The binder covered a surface formed mostly by strands of the molybdopterin synthase sulfur carrier subunit from Nitrosomonadales. Aromatic and small side chains lay there beside polar and charged ones, with loops and a helix at the margins. Every structure and outcome here was computed, so the comparisons are predictions of binding rather than measurements.

Target sequence: MKIEIVYFGKPRENLNISQETVDVPDESLTLTGLLAWLSLRGELWAQEMNEDRVRCAVNQEFAGLARPLNENDEIAITAHYHGCSEFWINDSRLRPIEPRFRENPCS

Starting binder sequence: DDERLFRLVAKVLRENPGFTADDFSRKNRSEAPLDRLIDLLKEHQGDYPDVDVDDRRVVRRNAVVYLMEQQ

The predicted pose of the binder on its target:
Amino acid sequence: MKIEIVYFGKPRENLNISQETVDVPDESLTLTGLLAWLSLRGELWAQEMNEDRVRCAVNQEFAGLARPLNENDEIAITAHYHGCSEFWINDSRLRPIEPRFRENPCS
Amino acid sequence: DDERLFRLVAKVLRENPGFTADDFSRKNRSEAPLDRLIDLLKEHQGDYPDVDVDDRRVVRRNAVVYLMEQQ
Repeated sequence: MKIEIVYFGKPRENLNISQETVDVPDESLTLTGLLAWLSLRGELWAQEMNEDRVRCAVNQEFAGLARPLNENDEIAITAHYHGCSEFWINDSRLRPIEPRFRENPCS
Repeated sequence: DDERLFRLVAKVLRENPGFTADDFSRKNRSEAPLDRLIDLLKEHQGDYPDVDVDDRRVVRRNAVVYLMEQQ
């Protein structure tokens, strides 16, 4: 399955990559599965592709990590780190969004 | 080139806090927020003369990404 990935924020900066096209081996892949597959590339990838830290958009729309992927999808990946840290880090740069903070941590 | 467009989109959205992530959601079904954003990008494009502010797909994607980062 061929998809395009565009990186923003901390993933873009820390992995030093802006965009790539990949051929993923699993036709039933979800965003969760994609993040796991990317994590196998190395330790920096595993740190950045953490489900608790990232937010993803599929074809210009915010998507939950259970979203199935299709051929030729465009996946935008950025950091969700402002919401991953609970009360401690919420004052560093941005406060976690209140509705997102009360949502399921997995999403 | 994409980085410049993202910076311009981010700057305009930062200066115009009335935009929300819902404005660009497919659930909203309105193109008016995207049209307004593109008009603002054209007004501020002077610093980025070679940036394609009319690429609606990329502009929408960059706006969604910026707003996701702020939430």

The binder's third helix made most of the initial contacts, running across the target's F8, Q60, F62, E74 and T78. Its first helix reached the target's F8 and R12, and a loop met the target's Q60 and E61. Each step was built on the current lead, the best design so far, and compared with it. Substitutions always refer to the binder.

## Step 1: Positions 6, 64 and 68

With F6→Y, V64→A and M68→L, the design was predicted to bind much worse. In the binder's first helix, F6 had rested against the target's F8. In the third, V64 had met the target's Q60, and M68 had stretched across its R55, C56, A57 and F62. The variant had no reliable pose. Shorter side chains may have left gaps, but the added hydroxyl at position 6 could also have mattered.

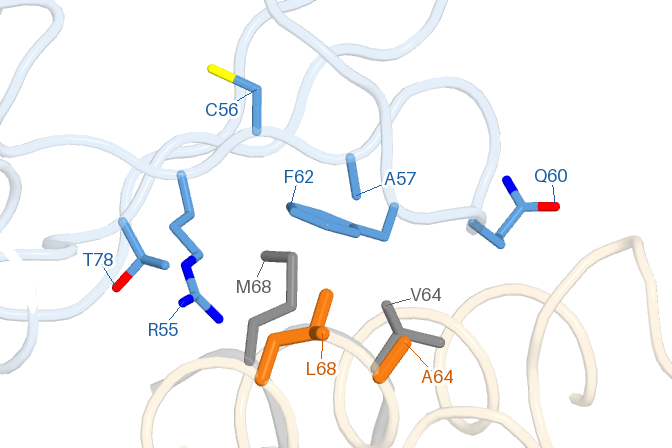
M68→L and V64→A are overlaid on the earlier pose near the target's R55, A57, Q60 and F62, with old side chains gray, new ones orange and target residues blue. Each close-up shows one of several predicted models, with close polar atoms joined by dashes; the text follows the consensus of the predictions, so the two can differ.

## Step 2: Positions 21, 27 and 66

A21→L, K27→M and Y66→F gave a design expected to be a stronger binder. Loop residue 21 had made no lasting contact as alanine, but as leucine it reached the target's F62, a natural partner for a nonpolar side chain. Residue 27 lost a faint contact with the target's E61, while the binder's R26 gained a salt bridge to that glutamate. Residue 66 stayed off the interface. The leucine was a plausible contributor, though untested alone, and all three substitutions entered the current lead.

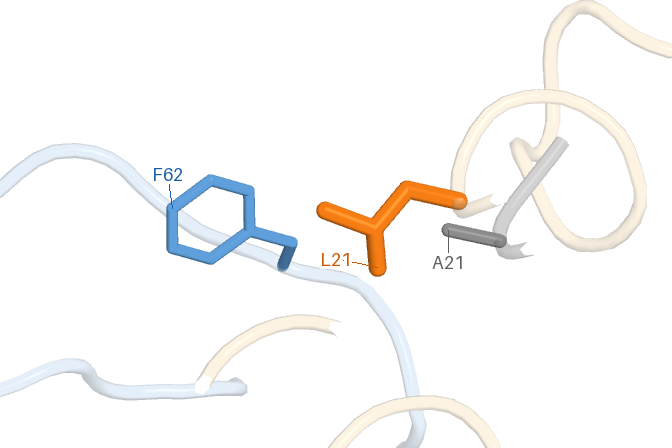
A21→L is shown beside the target's F62.

## Step 3: Positions 2, 57 and 61

Predicted binding became far worse with D2→N, R57→A and R61→Y. The binder's D2 had only grazed the target's Q19, but both third-helix arginines had formed salt bridges with the target's E74. R61 had also lain against the target's V6, F8, Q60 and A76. No dependable pose emerged, possibly because neither replacement could supply the positive charge that complemented the glutamate.

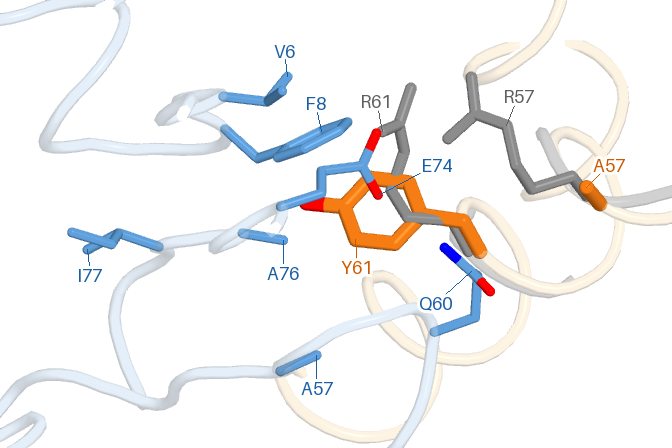
R61→Y and R57→A are laid onto the earlier pose near the target's F8, Q60, E74 and A76.

## Step 4: Positions 61, 65 and 70

The combination R61→L, V65→M and Q70→D, all in the third helix, was expected to be a much weaker binder. Leucine kept some of arginine's nonpolar character but could not form its salt bridge to the target's E74. Methionine lengthened a side chain that had sat against the target's F8 and T78, while the binder's Q70 had had no steady partner. With the variant's placement uncertain, these effects could not be separated.

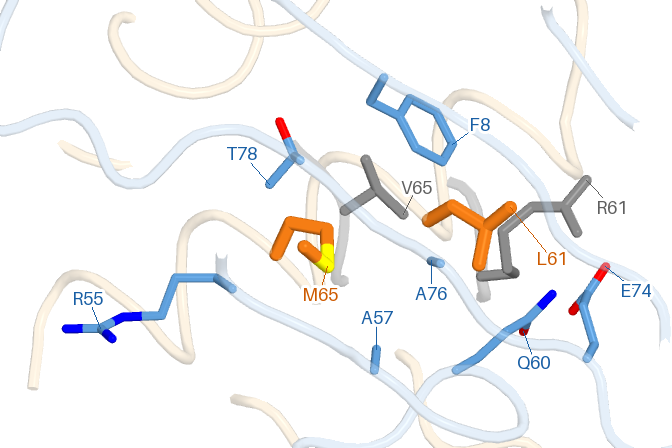
R61→L and V65→M appear with the target's F8, Q60, E74 and T78.

## Step 5: Positions 26 and 61

After R26→K and R61→T, the design was predicted to bind worse. The binder's loop residue 26 exchanged its salt bridge with the target's E61 for a hydrogen bond to the backbone of the target's N59. Threonine 61 still touched the target's F8 but lost the arginine's other contacts, including the salt bridge to E74. A new hydrogen bond from the binder's R60 to the target's Q60 apparently did not make up for the losses.

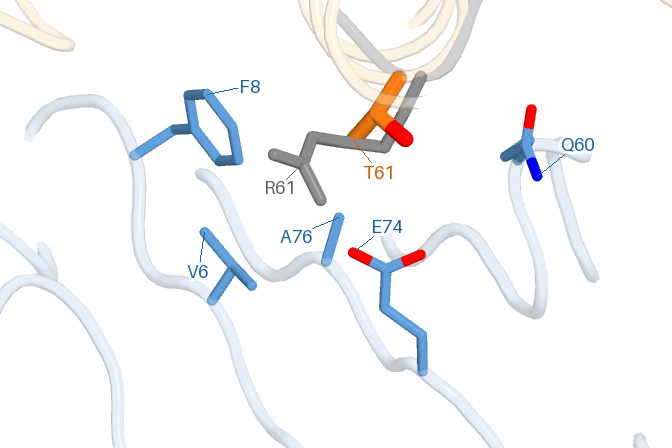
R61→T is shown with the target's V6, F8, Q60, E74 and A76.

## Step 6: Positions 65 and 69

V65→G with E69→R made the predicted binding much worse. In the third helix, V65 had covered the target's F8 and T78, and E69 had hydrogen-bonded to that threonine. The variant could not be placed with confidence. Glycine removes a packing surface and tends to destabilize helices, while arginine cannot accept a hydrogen bond as glutamate does, so either could have contributed.

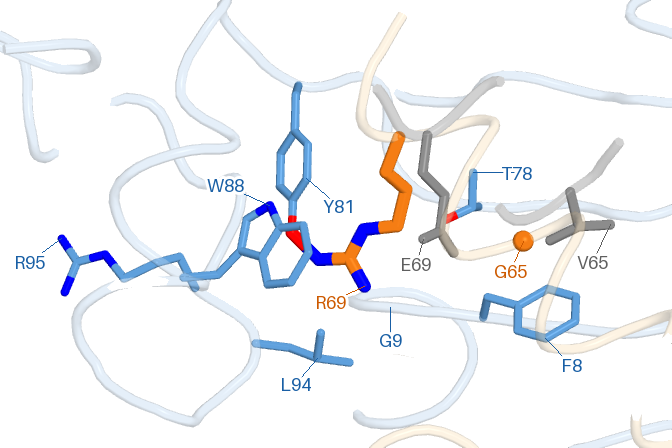
E69→R and V65→G are drawn with target residues including F8, T78 and Y81.

## Step 7: Positions 2 and 65

A much weaker binder was expected from D2→E and V65→I, conservative as both were. Residue 2 still just brushed the target's Q19. Isoleucine 65 kept the valine's contacts with the target's F8 and T78 and added A76, but the binder's M68 lost touch with T78. The extra carbon may have disturbed a close fit, although these small shifts hardly explained so large a drop.

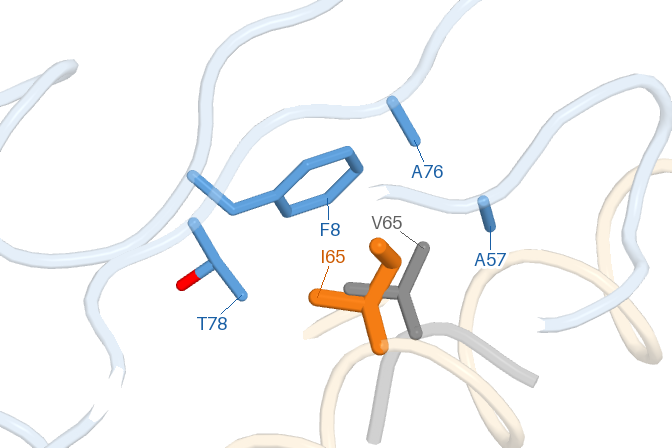
V65→I is shown among the target's F8, A57, A76 and T78.

## Step 8: Positions 26, 61 and 64

The variant carrying R26→H, R61→Y and V64→I was predicted to bind far worse. The two binder arginines had paired with the target's E61 and E74, respectively, and V64 had leaned on the target's F62. No trustworthy pose was found. Tyrosine is neutral and histidine mostly so, which suggested lost charge pairing, though added bulk at position 64 was another possibility.

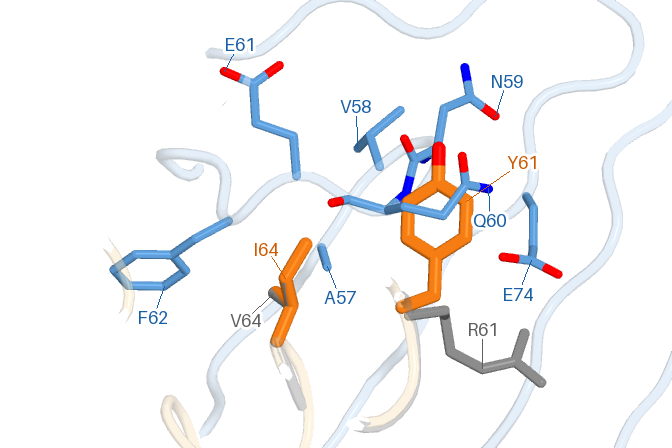
R61→Y and V64→I are superimposed on the earlier pose near the target's Q60, E61, F62 and E74.

## Step 9: Positions 16 and 62

With N16→H and N62→D, the design was predicted to bind better. Loop residue 16 had no regular contact before or after, and third-helix residue 62 only skimmed the target's F8 in either form. The contacts did not explain the gain, although an aspartate might have steadied a helix rich in arginines. Both substitutions joined the current lead.

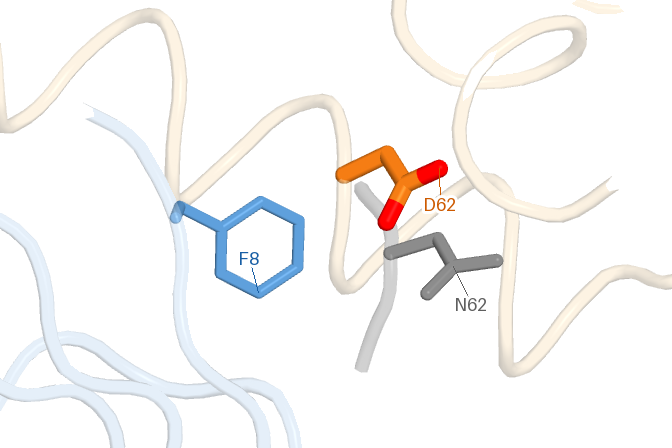
N62→D is shown next to the target's F8.

## Step 10: Positions 10, 24 and 39

A10→S, F24→L and D39→E produced what was expected to be a far weaker binder, with no reliable pose. The binder's A10 and D39, in the first and second helices, had made no steady contact, and loop residue F24 had scarcely reached the target's Q60. An effect on the binder's own fold, perhaps from removing the aromatic ring, was conceivable but not shown.

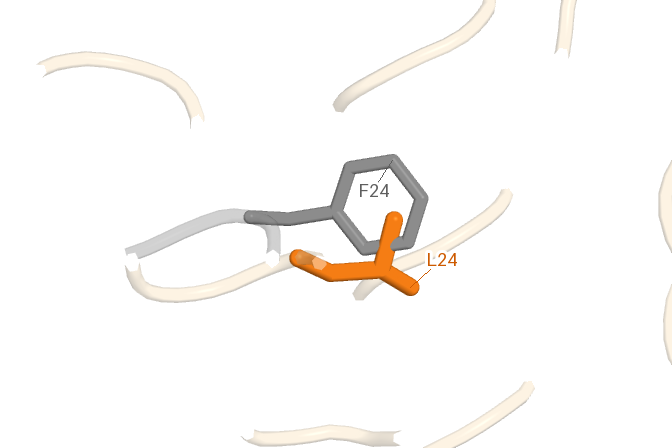
F24→L is overlaid on the earlier pose, with no target residue near enough to be drawn.

## Step 11: Positions 57, 61 and 69

Binding was predicted to be much worse with R57→E, R61→H and E69→R. These third-helix positions had supplied the salt bridges to the target's E74 and a hydrogen bond to its T78. The variant had no convincing placement. Putting a negative charge at binder position 57, where a positive one had faced the target's glutamate, plausibly turned attraction into repulsion.

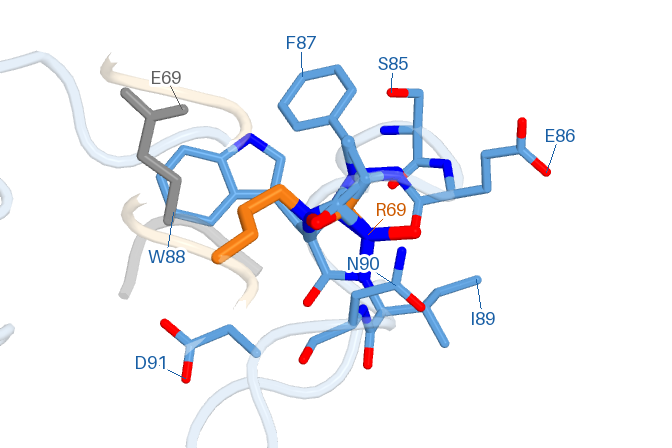
E69→R is drawn with the target's stretch from S85 to D91.

## Step 12: Positions 7, 10 and 61

R7→V, A10→I and R61→F together were expected to make a much weaker binder. The two first-helix residues had had no lasting target contacts. Phenylalanine 61 might in principle have packed against the target's F8, but it offered no charge for E74. The pose was uncertain, and the β-branched valine and isoleucine may also have weakened the first helix.

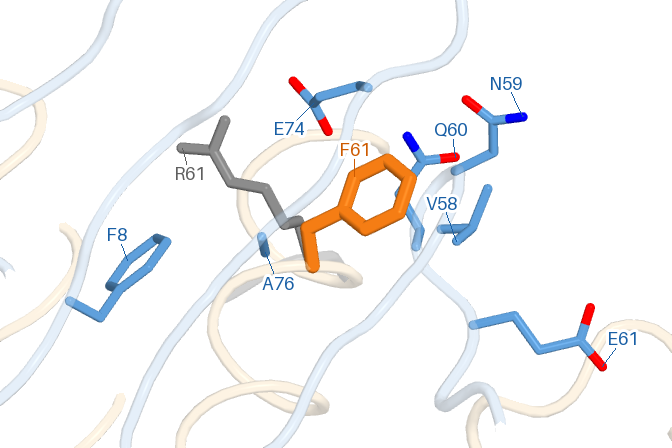
R61→F is laid onto the earlier pose near the target's F8, Q60, E74 and A76.

## Step 13: Positions 7 and 66

The design with R7→V and F66→Y, the latter restoring the starting residue, was predicted to bind far worse. Neither helical position held a steady target contact before or after. Yet the binder shifted, and the backbone of its M68 gained a hydrogen bond to the target's R55. Direct contacts left the drop unexplained, suggesting an indirect effect on how the helices sat.

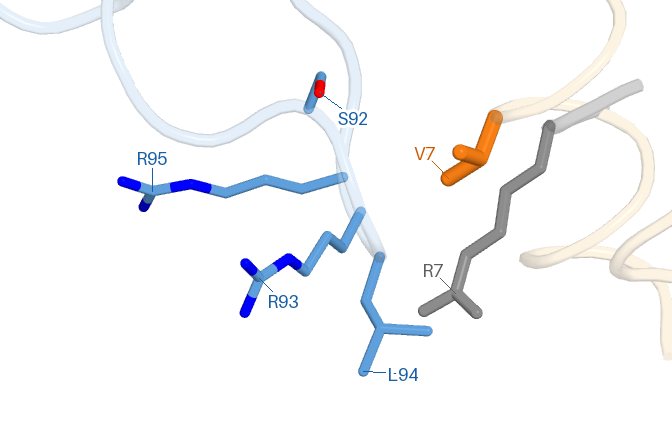
R7→V appears with the target's S92, R93, L94 and R95.

## Step 14: Positions 14, 21 and 60

A weaker binder was expected after R14→D, L21→F and R60→K. First-helix residue 14 remained away from the target, loop residue 21 still met the target's F62, and third-helix residue 60 still met its Q60. The unchanged partners gave no clear cause, but pairing one aromatic ring with another brought no net benefit in this combination.

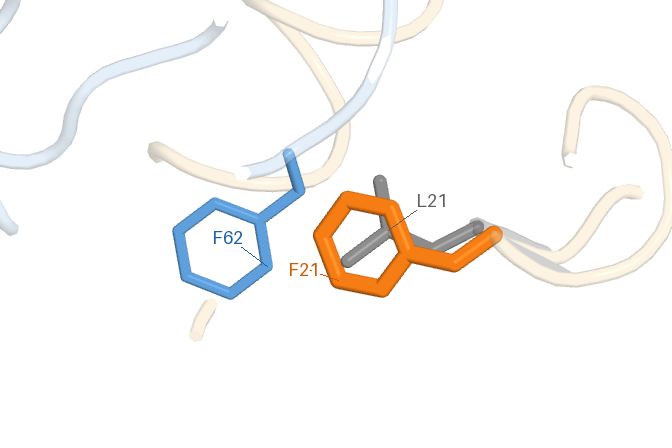
L21→F is shown against the target's F62.

## Step 15: Positions 6, 10 and 64

With F6→L, A10→L and V64→F, predicted binding was much worse. The binder's F6 had packed against the target's F8 and its V64 against the target's F62, while A10 had lacked a partner. No pose was dependable. Losing the ring at position 6 may have thinned one contact, while adding a ring at 64 may have crowded another.

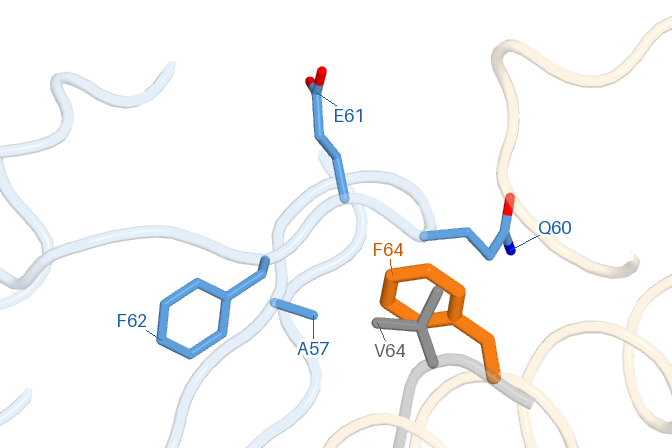
V64→F is drawn with the target's A57, Q60, E61 and F62.

## Step 16: Positions 3, 6 and 68

E3→R, F6→T and M68→Y yielded a design expected to be a far weaker binder, without a reliable placement. The binder's E3 had lain close to the target's R12, so arginine risked repulsion. Threonine offered the target's F8 much less surface. Rigid tyrosine may also have fitted poorly where flexible methionine had spanned the target's R55, C56, A57, F62 and T78.

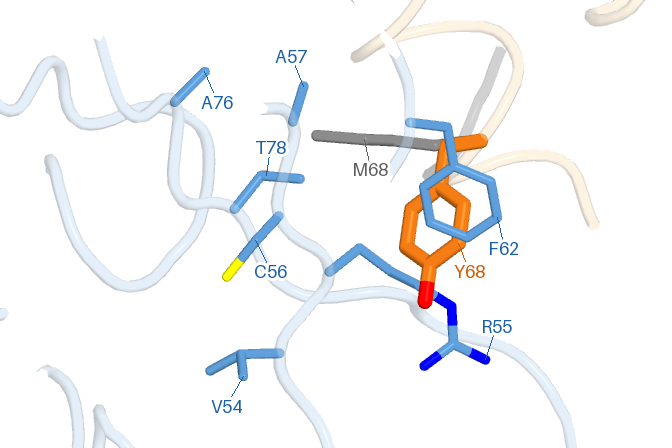
M68→Y is overlaid on the earlier pose among the target's R55, C56, A57, F62 and T78.

## Step 17: Positions 1, 10 and 69

The design with D1→N, A10→S and E69→Q was predicted to bind better. Previously without a steady partner, the binder's first residue now packed against the target's V6 and hydrogen-bonded to its R12 and the backbones of Y7 and S18. Its own backbone bonded to the target's Q19. Glutamine 69 kept the hydrogen bond to the target's T78 and packed against Y81, while its backbone bonded to the target's H80 and Y81. The binder's M68 also gained the target's A76, and its Q71 reached F62.

Amides can both donate and accept hydrogen bonds, which may have suited these sites better than carboxylates. Serine 10 stayed off the interface, and its presence here showed that it did not always bring the loss seen in step 10. All three substitutions entered the current lead.

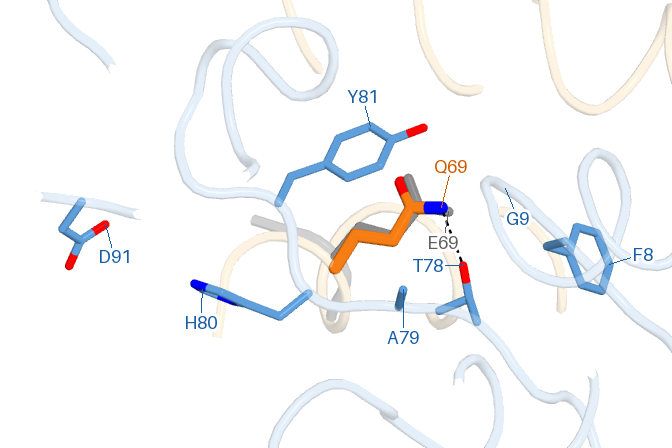
E69→Q is shown with target residues including T78, H80 and Y81.

## Step 18: Positions 1, 25 and 62

N1→D, S25→R and D62→L gave a design predicted to bind much worse. Returning to aspartate removed the side-chain donor available to the target's backbone near Y7 and S18. The binder's loop residue S25 had barely reached the target's E61, and its D62 had rested against the target's F8. The pose was uncertain, so the result fitted a role for the asparagine without isolating it.

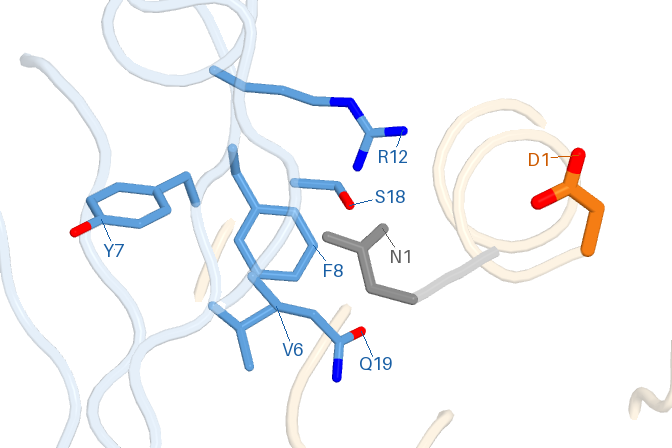
N1→D is laid onto the earlier pose near the target's V6, Y7, R12, S18 and Q19.

## What the predictions favored

The best design came from step 17 and carried D1→N, A10→S, N16→H, A21→L, K27→M, N62→D, Y66→F and E69→Q. It had a confidently modelled interface and was predicted to bind far better than the starting design.

Final binder sequence: NDERLFRLVSKVLREHPGFTLDDFSRMNRSEAPLDRLIDLLKEHQGDYPDVDVDDRRVVRRDAVVFLMQQQ

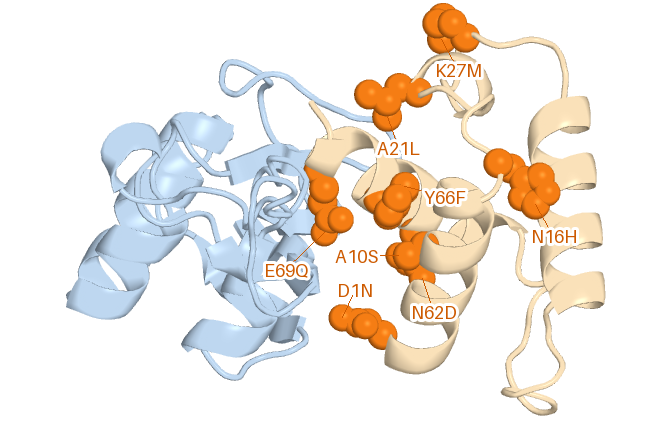
The final complex shows the target in pale blue and the binder in pale orange, with side chains that differ from the start as orange spheres.

Because substitutions came in groups, the preferences at individual positions remained inferences. The predictions favored a nonpolar center, with the binder's F6 and compact V65 against the target's F8, flexible M68 across the strands, and V64 and L21 against the target's F62. Around it they favored complementary charges: binder arginines at 57 and 61 for the target's E74, another at 26 for its E61, and glutamate at 3 for its R12. At the binder's ends they favored neutral amides, N1 and Q69, within hydrogen-bonding networks.

The substitutions to avoid were those that removed or reversed these charges, especially at binder position 61, where every variant was predicted to bind worse. The predictions also disfavored resizing the side chains at binder positions 6, 64, 65 and 68. They favored keeping that close-fitting center and adding contacts at its edges.